Researcher: The target is large ribosomal subunit protein bL21 from Chlamydia trachomatis serovar L2.

Target sequence: MEPYAVIQTGNKQYQVRKGDVIDVELLDGISEENKEVLFQDVLFTFDGEKASVGAPTVGNAVVKGELVSFVRGEKVVAYKYKKRKNYHKKIGHRQNYLRVKISDLVM

Starting nanobody: QVQLVESGGGSVQAGGSLRLSCAASGSTSTIGQYGWFRQAPGKEREGVAALVTKIGEPYYADSVKGRFTVSLDNAKNTVYLQMNSLKPEDTALYYCAAARIVLLGSLDPEDFAYWGQGTQVTVSA

Structure prediction before any mutation:
Amino acid sequence: MEPYAVIQTGNKQYQVRKGDVIDVELLDGISEENKEVLFQDVLFTFDGEKASVGAPTVGNAVVKGELVSFVRGEKVVAYKYKKRKNYHKKIGHRQNYLRVKISDLVM
Amino acid sequence: QVQLVESGGGSVQAGGSLRLSCAASGSTSTIGQYGWFRQAPGKEREGVAALVTKIGEPYYADSVKGRFTVSLDNAKNTVYLQMNSLKPEDTALYYCAAARIVLLGSLDPEDFAYWGQGTQVTVSA
Repeated sequence: MEPYAVIQTGNKQYQVRKGDVIDVELLDGISEENKEVLFQDVLFTFDGEKASVGAPTVGNAVVKGELVSFVRGEKVVAYKYKKRKNYHKKIGHRQNYLRVKISDLVM
Repeated sequence: QVQLVESGGGSVQAGGSLRLSCAASGSTSTIGQYGWFRQAPGKEREGVAALVTKIGEPYYADSVKGRFTVSLDNAKNTVYLQMNSLKPEDTALYYCAAARIVLLGSLDPEDFAYWGQGTQVTVSA
């Protein structure tokens, strides 16, 4: 059975294997020059034979990923008089995501 | 929310040493990486050092390698910057910063979410 881990980031959990692509919530700003992301909050690991359960995290386990792209979520936009006045004030916020390819599970 | 308060700045002669401290408070368990940044008058803020909190991996700007050391005391939630062999060009306002997402090797201010108010370091010739 293939190795996998469960990580927590942005108050969400992700079950990941090497080669998986996940979209994680952008918690901070980010420059596009940095390509390697490290996930340190690992809740569970399976190495192919043995499982380890975190209490609350599995010590010394990390998951590495490569930044693939900076993905924008769906905008929530409040419009005011758009139809009648040709008034368009973009009052919104957007959930931004990092698209990350999992490169290594370090158990 | 995370609050960062720097201390330890001051004036020193070239060749001297200073140790900066950054006390972190609030939701510090969510912090994956700390950084030290500096800004000289008329210049852009630049990265000096960063430290990944759990694996303890440091990263340094080339201009300070071998002279500066970043460290973390987890029990006190305090990040240190030991600055040795100081030069006049190290004169700047030094900021502590923190990020929840770890971008390995990053010294880009845009990658850090929380910032202190800064502590002045002045190195005289």

Modeller: All structures and binding effects here are computed, not measured.

Researcher: The first trial is L104R in the binder's CDR3, numbering each chain sequentially. L104 pairs its backbone with target E36 and rests against E36 and L38. Does the replacement leave the target bound more firmly?

Modeller: No, far less firmly in the prediction, and no reliable pose emerges. Arginine might seem suited to a neighbouring glutamate, but losing leucine's nonpolar contact with target L38 probably matters more. The starting design remains the incumbent, our best so far.

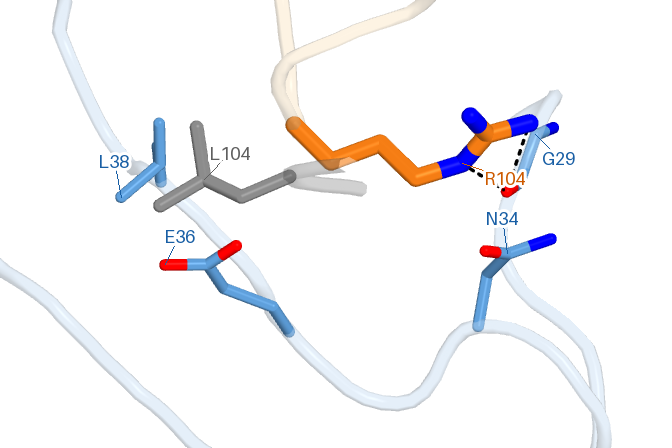
Binder L104R, with the old side chain in gray, the new in orange, and target N34, E36 and L38 in blue. Only one of the repeated predictions is pictured each time, with dashes for its possible hydrogen bonds; the text counts only contacts that most of the models share.

Researcher: Binder V52, in CDR2, only grazes target L38 and Q40. How does V52S alter recognition?

Modeller: Predicted recognition worsens sharply, leaving no dependable placement. Such light contacts don't explain that, though valine may support the binder's own loop structure.

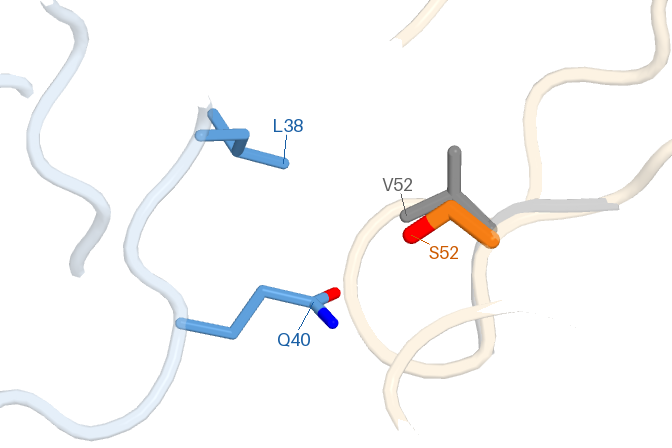
Binder V52S, overlaid on the earlier pose, near target L38 and Q40.

Researcher: In CDR3, L103 sits against target I30, N34 and V37. Tell me what L103M does to affinity.

Modeller: It greatly lowers expected affinity, and the binding geometry becomes uncertain. Methionine is also hydrophobic, so I infer that shape matters here and a flexible, unbranched chain fits poorly.

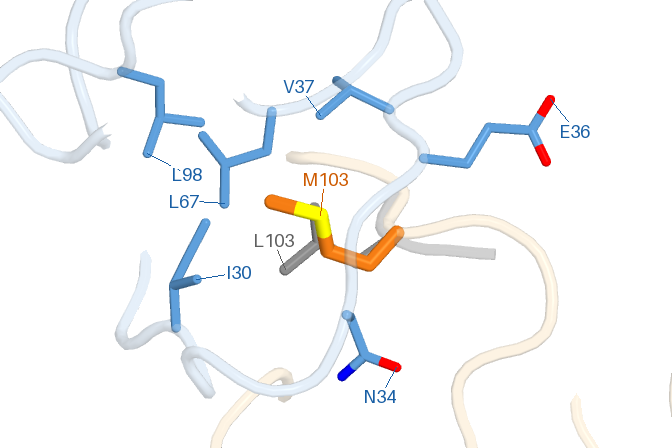
Binder L103M among target I30, N34, V37 and L98.

Researcher: This trial combines I55G and L103R. Binder I55, in CDR2, brushes target L38, Q40 and V62, while L103 meets target I30, N34 and V37. Does the pair strengthen or weaken the complex?

Modeller: It weakens the modelled complex severely, with no convincing pose. Arginine brings charge to a largely nonpolar patch, and glycine may loosen CDR2. Either or both could be responsible.

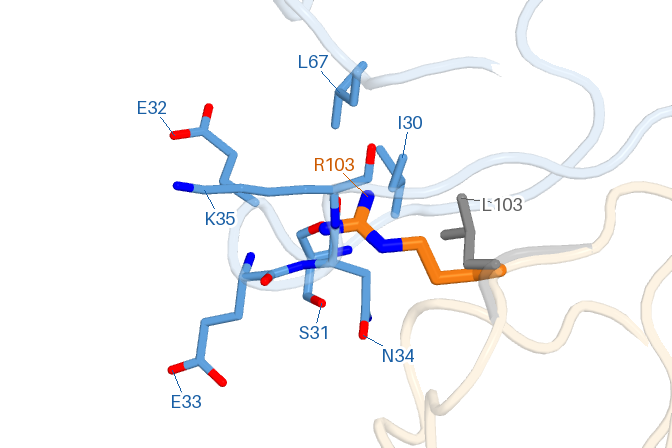
Binder L103R, overlaid on the earlier pose, near target I30, N34 and K35.

Researcher: Binder I101, in CDR3, lies against target L27 and L98, and its backbone hydrogen-bonds to D28. Could you help me understand the effect of I101W on recognition?

Modeller: Recognition is predicted to suffer badly, and the binder can't be placed reliably. Tryptophan's rigid double ring is probably too bulky for this space. The starting design is still the incumbent.

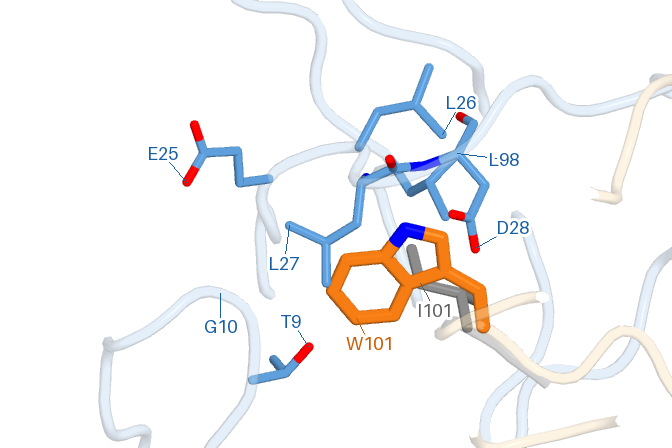
Binder I101W, overlaid on the earlier pose, near target L27, D28 and L98.

Researcher: E110, in CDR3, skims target G29, I30 and S31. True or false: E110K would cost the binder some binding.

Modeller: False; it gains predicted binding and becomes the incumbent. K110 forms a backbone-to-backbone hydrogen bond with target I30 and leans on S31, while binder I55 gains a backbone bond to target Q40. Lysine makes no salt bridge, but removing a negative charge near this acidic stretch of the target may let the loop settle closer.

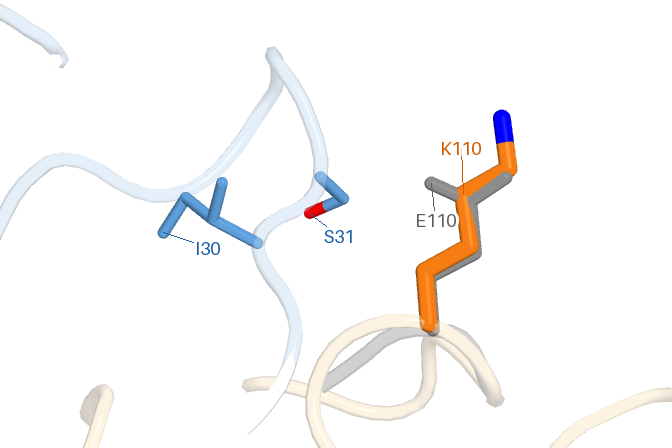
Binder E110K beside target I30 and S31.

Researcher: Now V102I and D108Q come together in CDR3. V102 contacts target L38 and pairs with its backbone. D108 touches target S31, close to the like-charged E33. Is the target held more firmly than by the incumbent?

Modeller: No, about as firmly, by prediction, so neither is kept. I102 retains valine's contacts and adds target Q40, while Q108 keeps target S31 and hydrogen-bonds to E33. However, binder G32 and I55 lose their backbone bonds to target Q40, and I55 comes off target L38. The gains and losses may cancel.

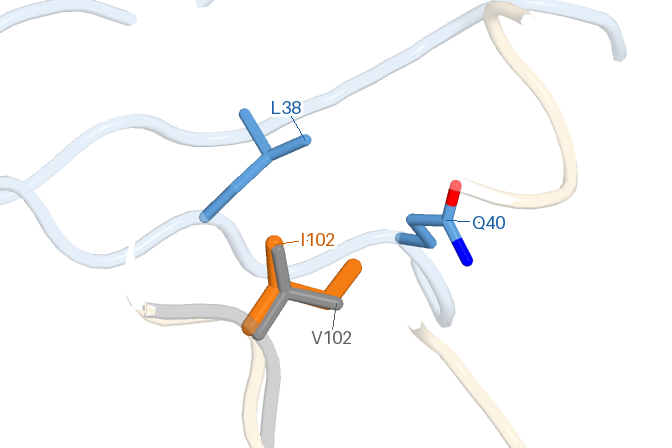
Binder V102I beside target L38 and Q40.

Researcher: In the incumbent, I55 rests on target L38 and bonds through its backbone to Q40. How does I55T change recognition?

Modeller: Computed recognition becomes much worse. T55 only brushes those residues. In CDR3, R100 loses hydrogen bonds to target L27 and D28, and I101 loses its packing against target L27. The smaller, more polar threonine may remove a support that positions this design as a whole.

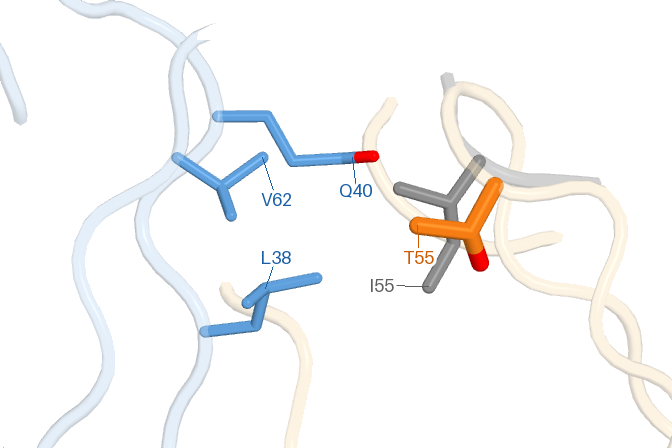
Binder I55T near target L38, Q40 and V62.

Researcher: Binder L104 has its backbone bond to target E36 and its packing against E36 and L38. What does L104K do to affinity?

Modeller: It lowers predicted affinity drastically, with no trustworthy pose. Both positively charged replacements fare alike, which suggests that this position needs a nonpolar side chain beside target L38.

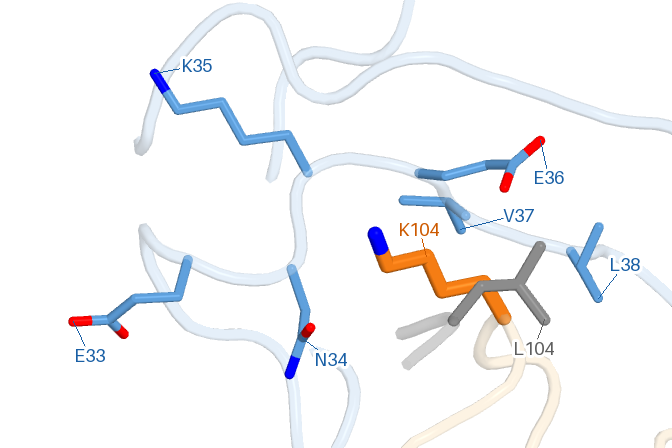
Binder L104K alongside target E36, V37 and L38.

Researcher: This trial pairs I55L with R100N. Binder I55 contacts target L38 and Q40. R100, in CDR3, lies on target L27, hydrogen-bonds to L27 and D28, and forms a salt bridge with D28. Is the complex stronger or weaker?

Modeller: Weaker, as modelled. L55 packs against target L38 and V62 but lacks the Q40 bond, and N100 makes no lasting contact. Binder I101 loses target L27 and D28, although binder S106 gains a bond to target K35. I suspect the loss of arginine's reach and charge, but the two replacements aren't separated.

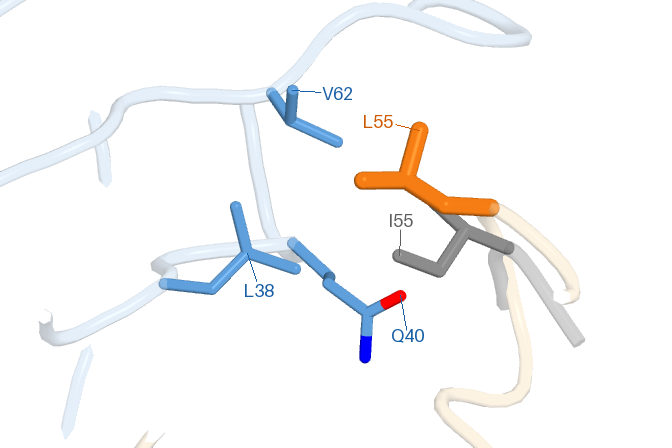
Binder I55L near target L38, Q40 and V62.

Researcher: S106, in CDR3, only just reaches target N34. I wonder how S106N affects recognition.

Modeller: Recognition suffers in the prediction, so serine stays. N106 gains a hydrogen bond to target K35, so the contacts don't account for the decline. In general, a new bond between exposed groups may add little, because both already bond to water.

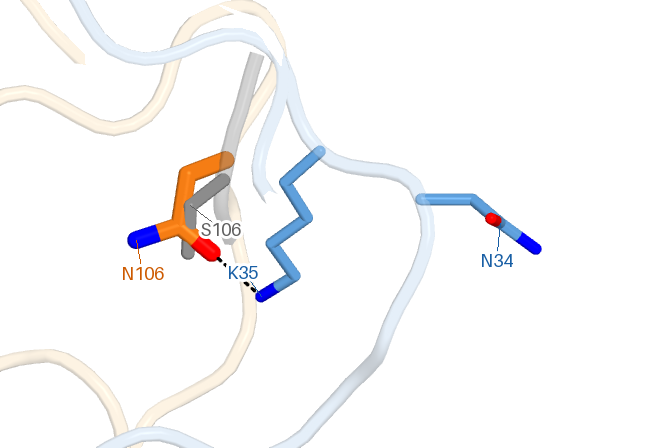
Binder S106N beside target N34 and K35.

Researcher: Binder R100 engages target L27 and D28, and binder V102 lies along target L38. True or false: R100Y with V102A would cost some binding.

Modeller: True, a great deal of predicted binding is lost, and no credible arrangement emerges. Tyrosine cannot form the salt bridge, and alanine offers target L38 less surface. Either loss could matter. The incumbent still carries only E110K.

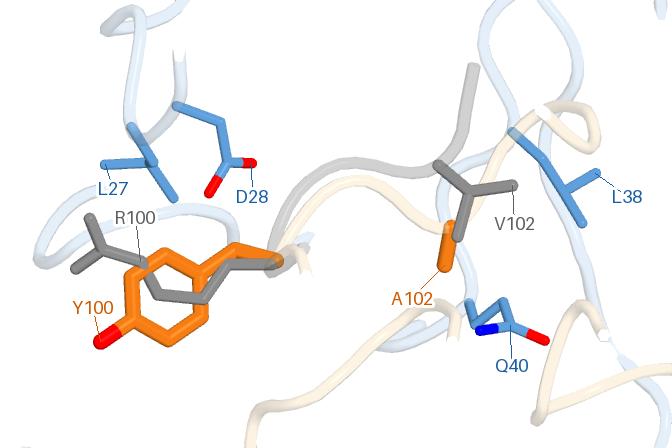
Binder R100Y and V102A, overlaid on the earlier pose, near target L27, D28, L38 and Q40.

Researcher: Binder I101 touches target L27 and L98, with a backbone bond to D28. Does I101M leave the target more firmly bound?

Modeller: Yes, it is expected to bind more firmly, and I101M joins E110K in the incumbent. M101 keeps those contacts and also reaches target V37. A slender, flexible chain can probably follow this hydrophobic surface where tryptophan cannot.

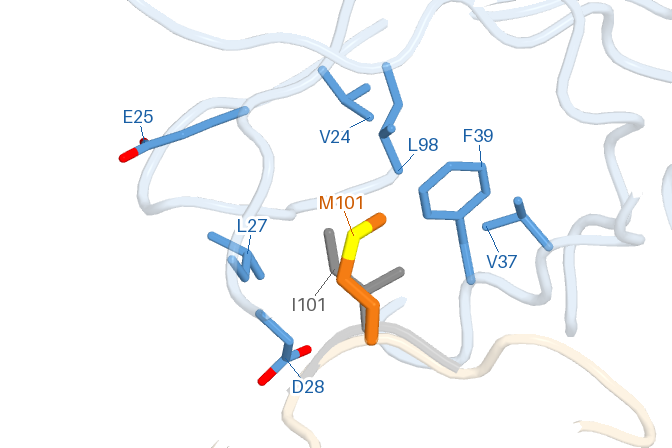
Binder I101M among target L27, D28, V37 and L98.

Researcher: Next come L103F and A113G, both in CDR3. L103 now sits against target I30, K35 and V37, and A113 against target D28. How does the pair alter recognition?

Modeller: Predicted recognition improves, and both are carried forward. F103 retains leucine's contacts and adds target L98, while G113 scarcely meets target D28. The flat, rigid ring plausibly fills the patch better than leucine or methionine, but without either replacement alone I can't assign the credit.

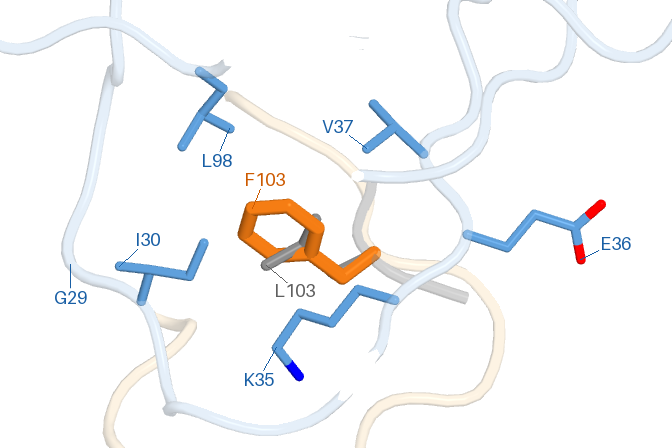
Binder L103F among target I30, K35, V37 and L98.

Researcher: In this incumbent, I55 has just its backbone bond to target Q40. Tell me what I55T does to affinity here.

Modeller: It leaves computed affinity about unchanged, and isoleucine stays. T55 grazes target Q40 and V62, while binder K54 gains a hydrogen bond to the backbone of target G59. The same replacement is very costly in the earlier design. Perhaps the revised CDR3 makes the binder less dependent on I55, which no longer packs against target L38.

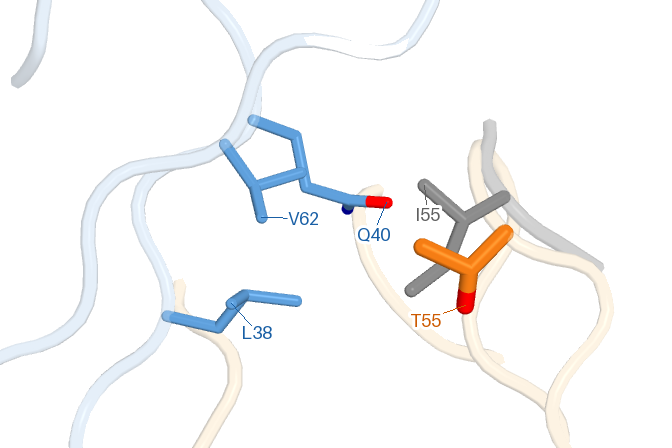
Binder I55T with target L38, Q40 and V62.

Researcher: Binder T28, in CDR1, has no persistent contact with the target. Does T28V strengthen or weaken the complex?

Modeller: Neither, according to the prediction, so it isn't adopted. Valine makes no lasting contact either, and a similarly sized side chain away from the interface probably changes little.

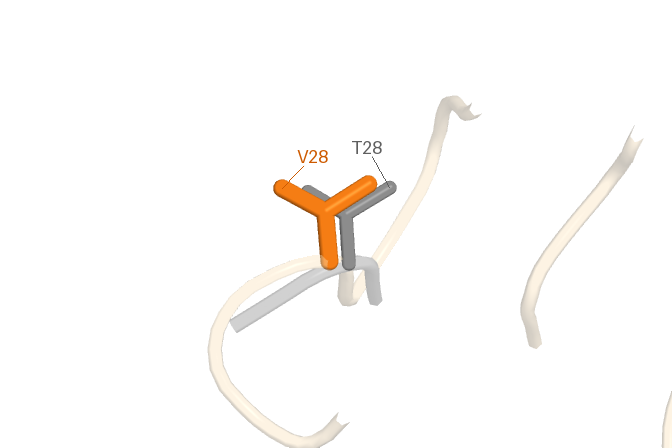
Binder T28V, with no target residue near enough to draw.

Researcher: Binder F103 nestles against target I30, K35, V37 and L98. Could you explain the effect of F103I on recognition?

Modeller: Modelled recognition suffers, so phenylalanine stays. I103 packs against only target I30 and N34. Two salt bridges also disappear, from binder R100 to target D28 and from binder D111 to target K35. The smaller, beta-branched isoleucine probably cannot span the patch, suggesting that the ring helps seat the surrounding loop.

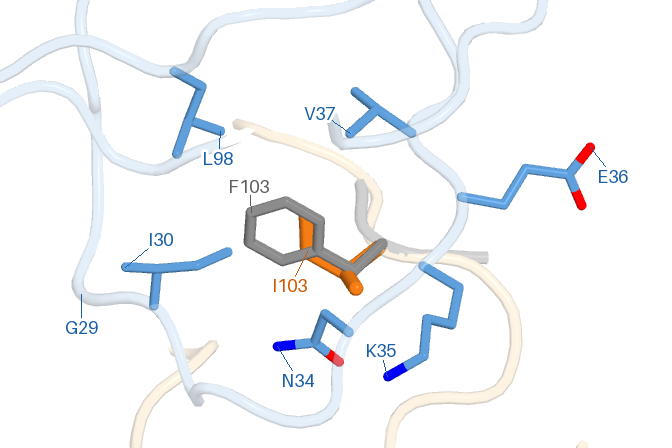
Binder F103I among target I30, N34, K35, V37 and L98.

Researcher: Which design is best overall?

Modeller: The one carrying I101M, L103F, E110K and A113G. It is predicted to bind far better than the start, and its interface is modelled with confidence.

Final sequence: QVQLVESGGGSVQAGGSLRLSCAASGSTSTIGQYGWFRQAPGKEREGVAALVTKIGEPYYADSVKGRFTVSLDNAKNTVYLQMNSLKPEDTALYYCAAARMVFLGSLDPKDFGYWGQGTQVTVSA

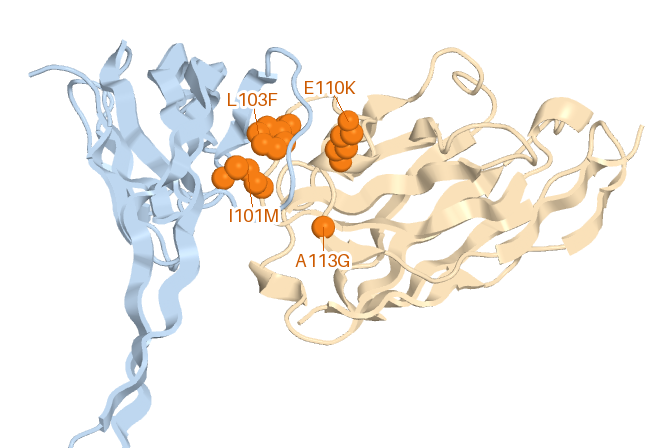
The whole final complex, with the target pale blue, the binder pale orange and side chains that differ from the start as orange spheres.

Researcher: What does this target want from a binder?

Modeller: The predictions favor a hydrophobic run in CDR3, with a particular shape at each position. Flexible methionine at 101 suits target L27 and L98, and phenylalanine at 103 spans target I30, K35, V37 and L98. Binder V102 and L104 pair their backbones with the target strand at L38 and E36, and both offer nonpolar side chains to L38.

Polar contacts surround that run. The favored design keeps salt bridges from binder R100, K54 and D111 to target D28, D41 and K35 respectively. Lysine is preferred over glutamate at binder 110, where the backbone bonds to target I30, and the backbones of binder G32, K54 and I55 hold target Q40.

The predictions argue against positive charge at binder 104, tryptophan at 101, methionine or isoleucine at 103, serine at 52 and asparagine at 106. Replacing R100, shrinking V102 or putting arginine at 103 also looks risky, though each appears only in a paired trial. Isoleucine is the safer choice at 55, where tolerance for threonine depends on the rest of the design.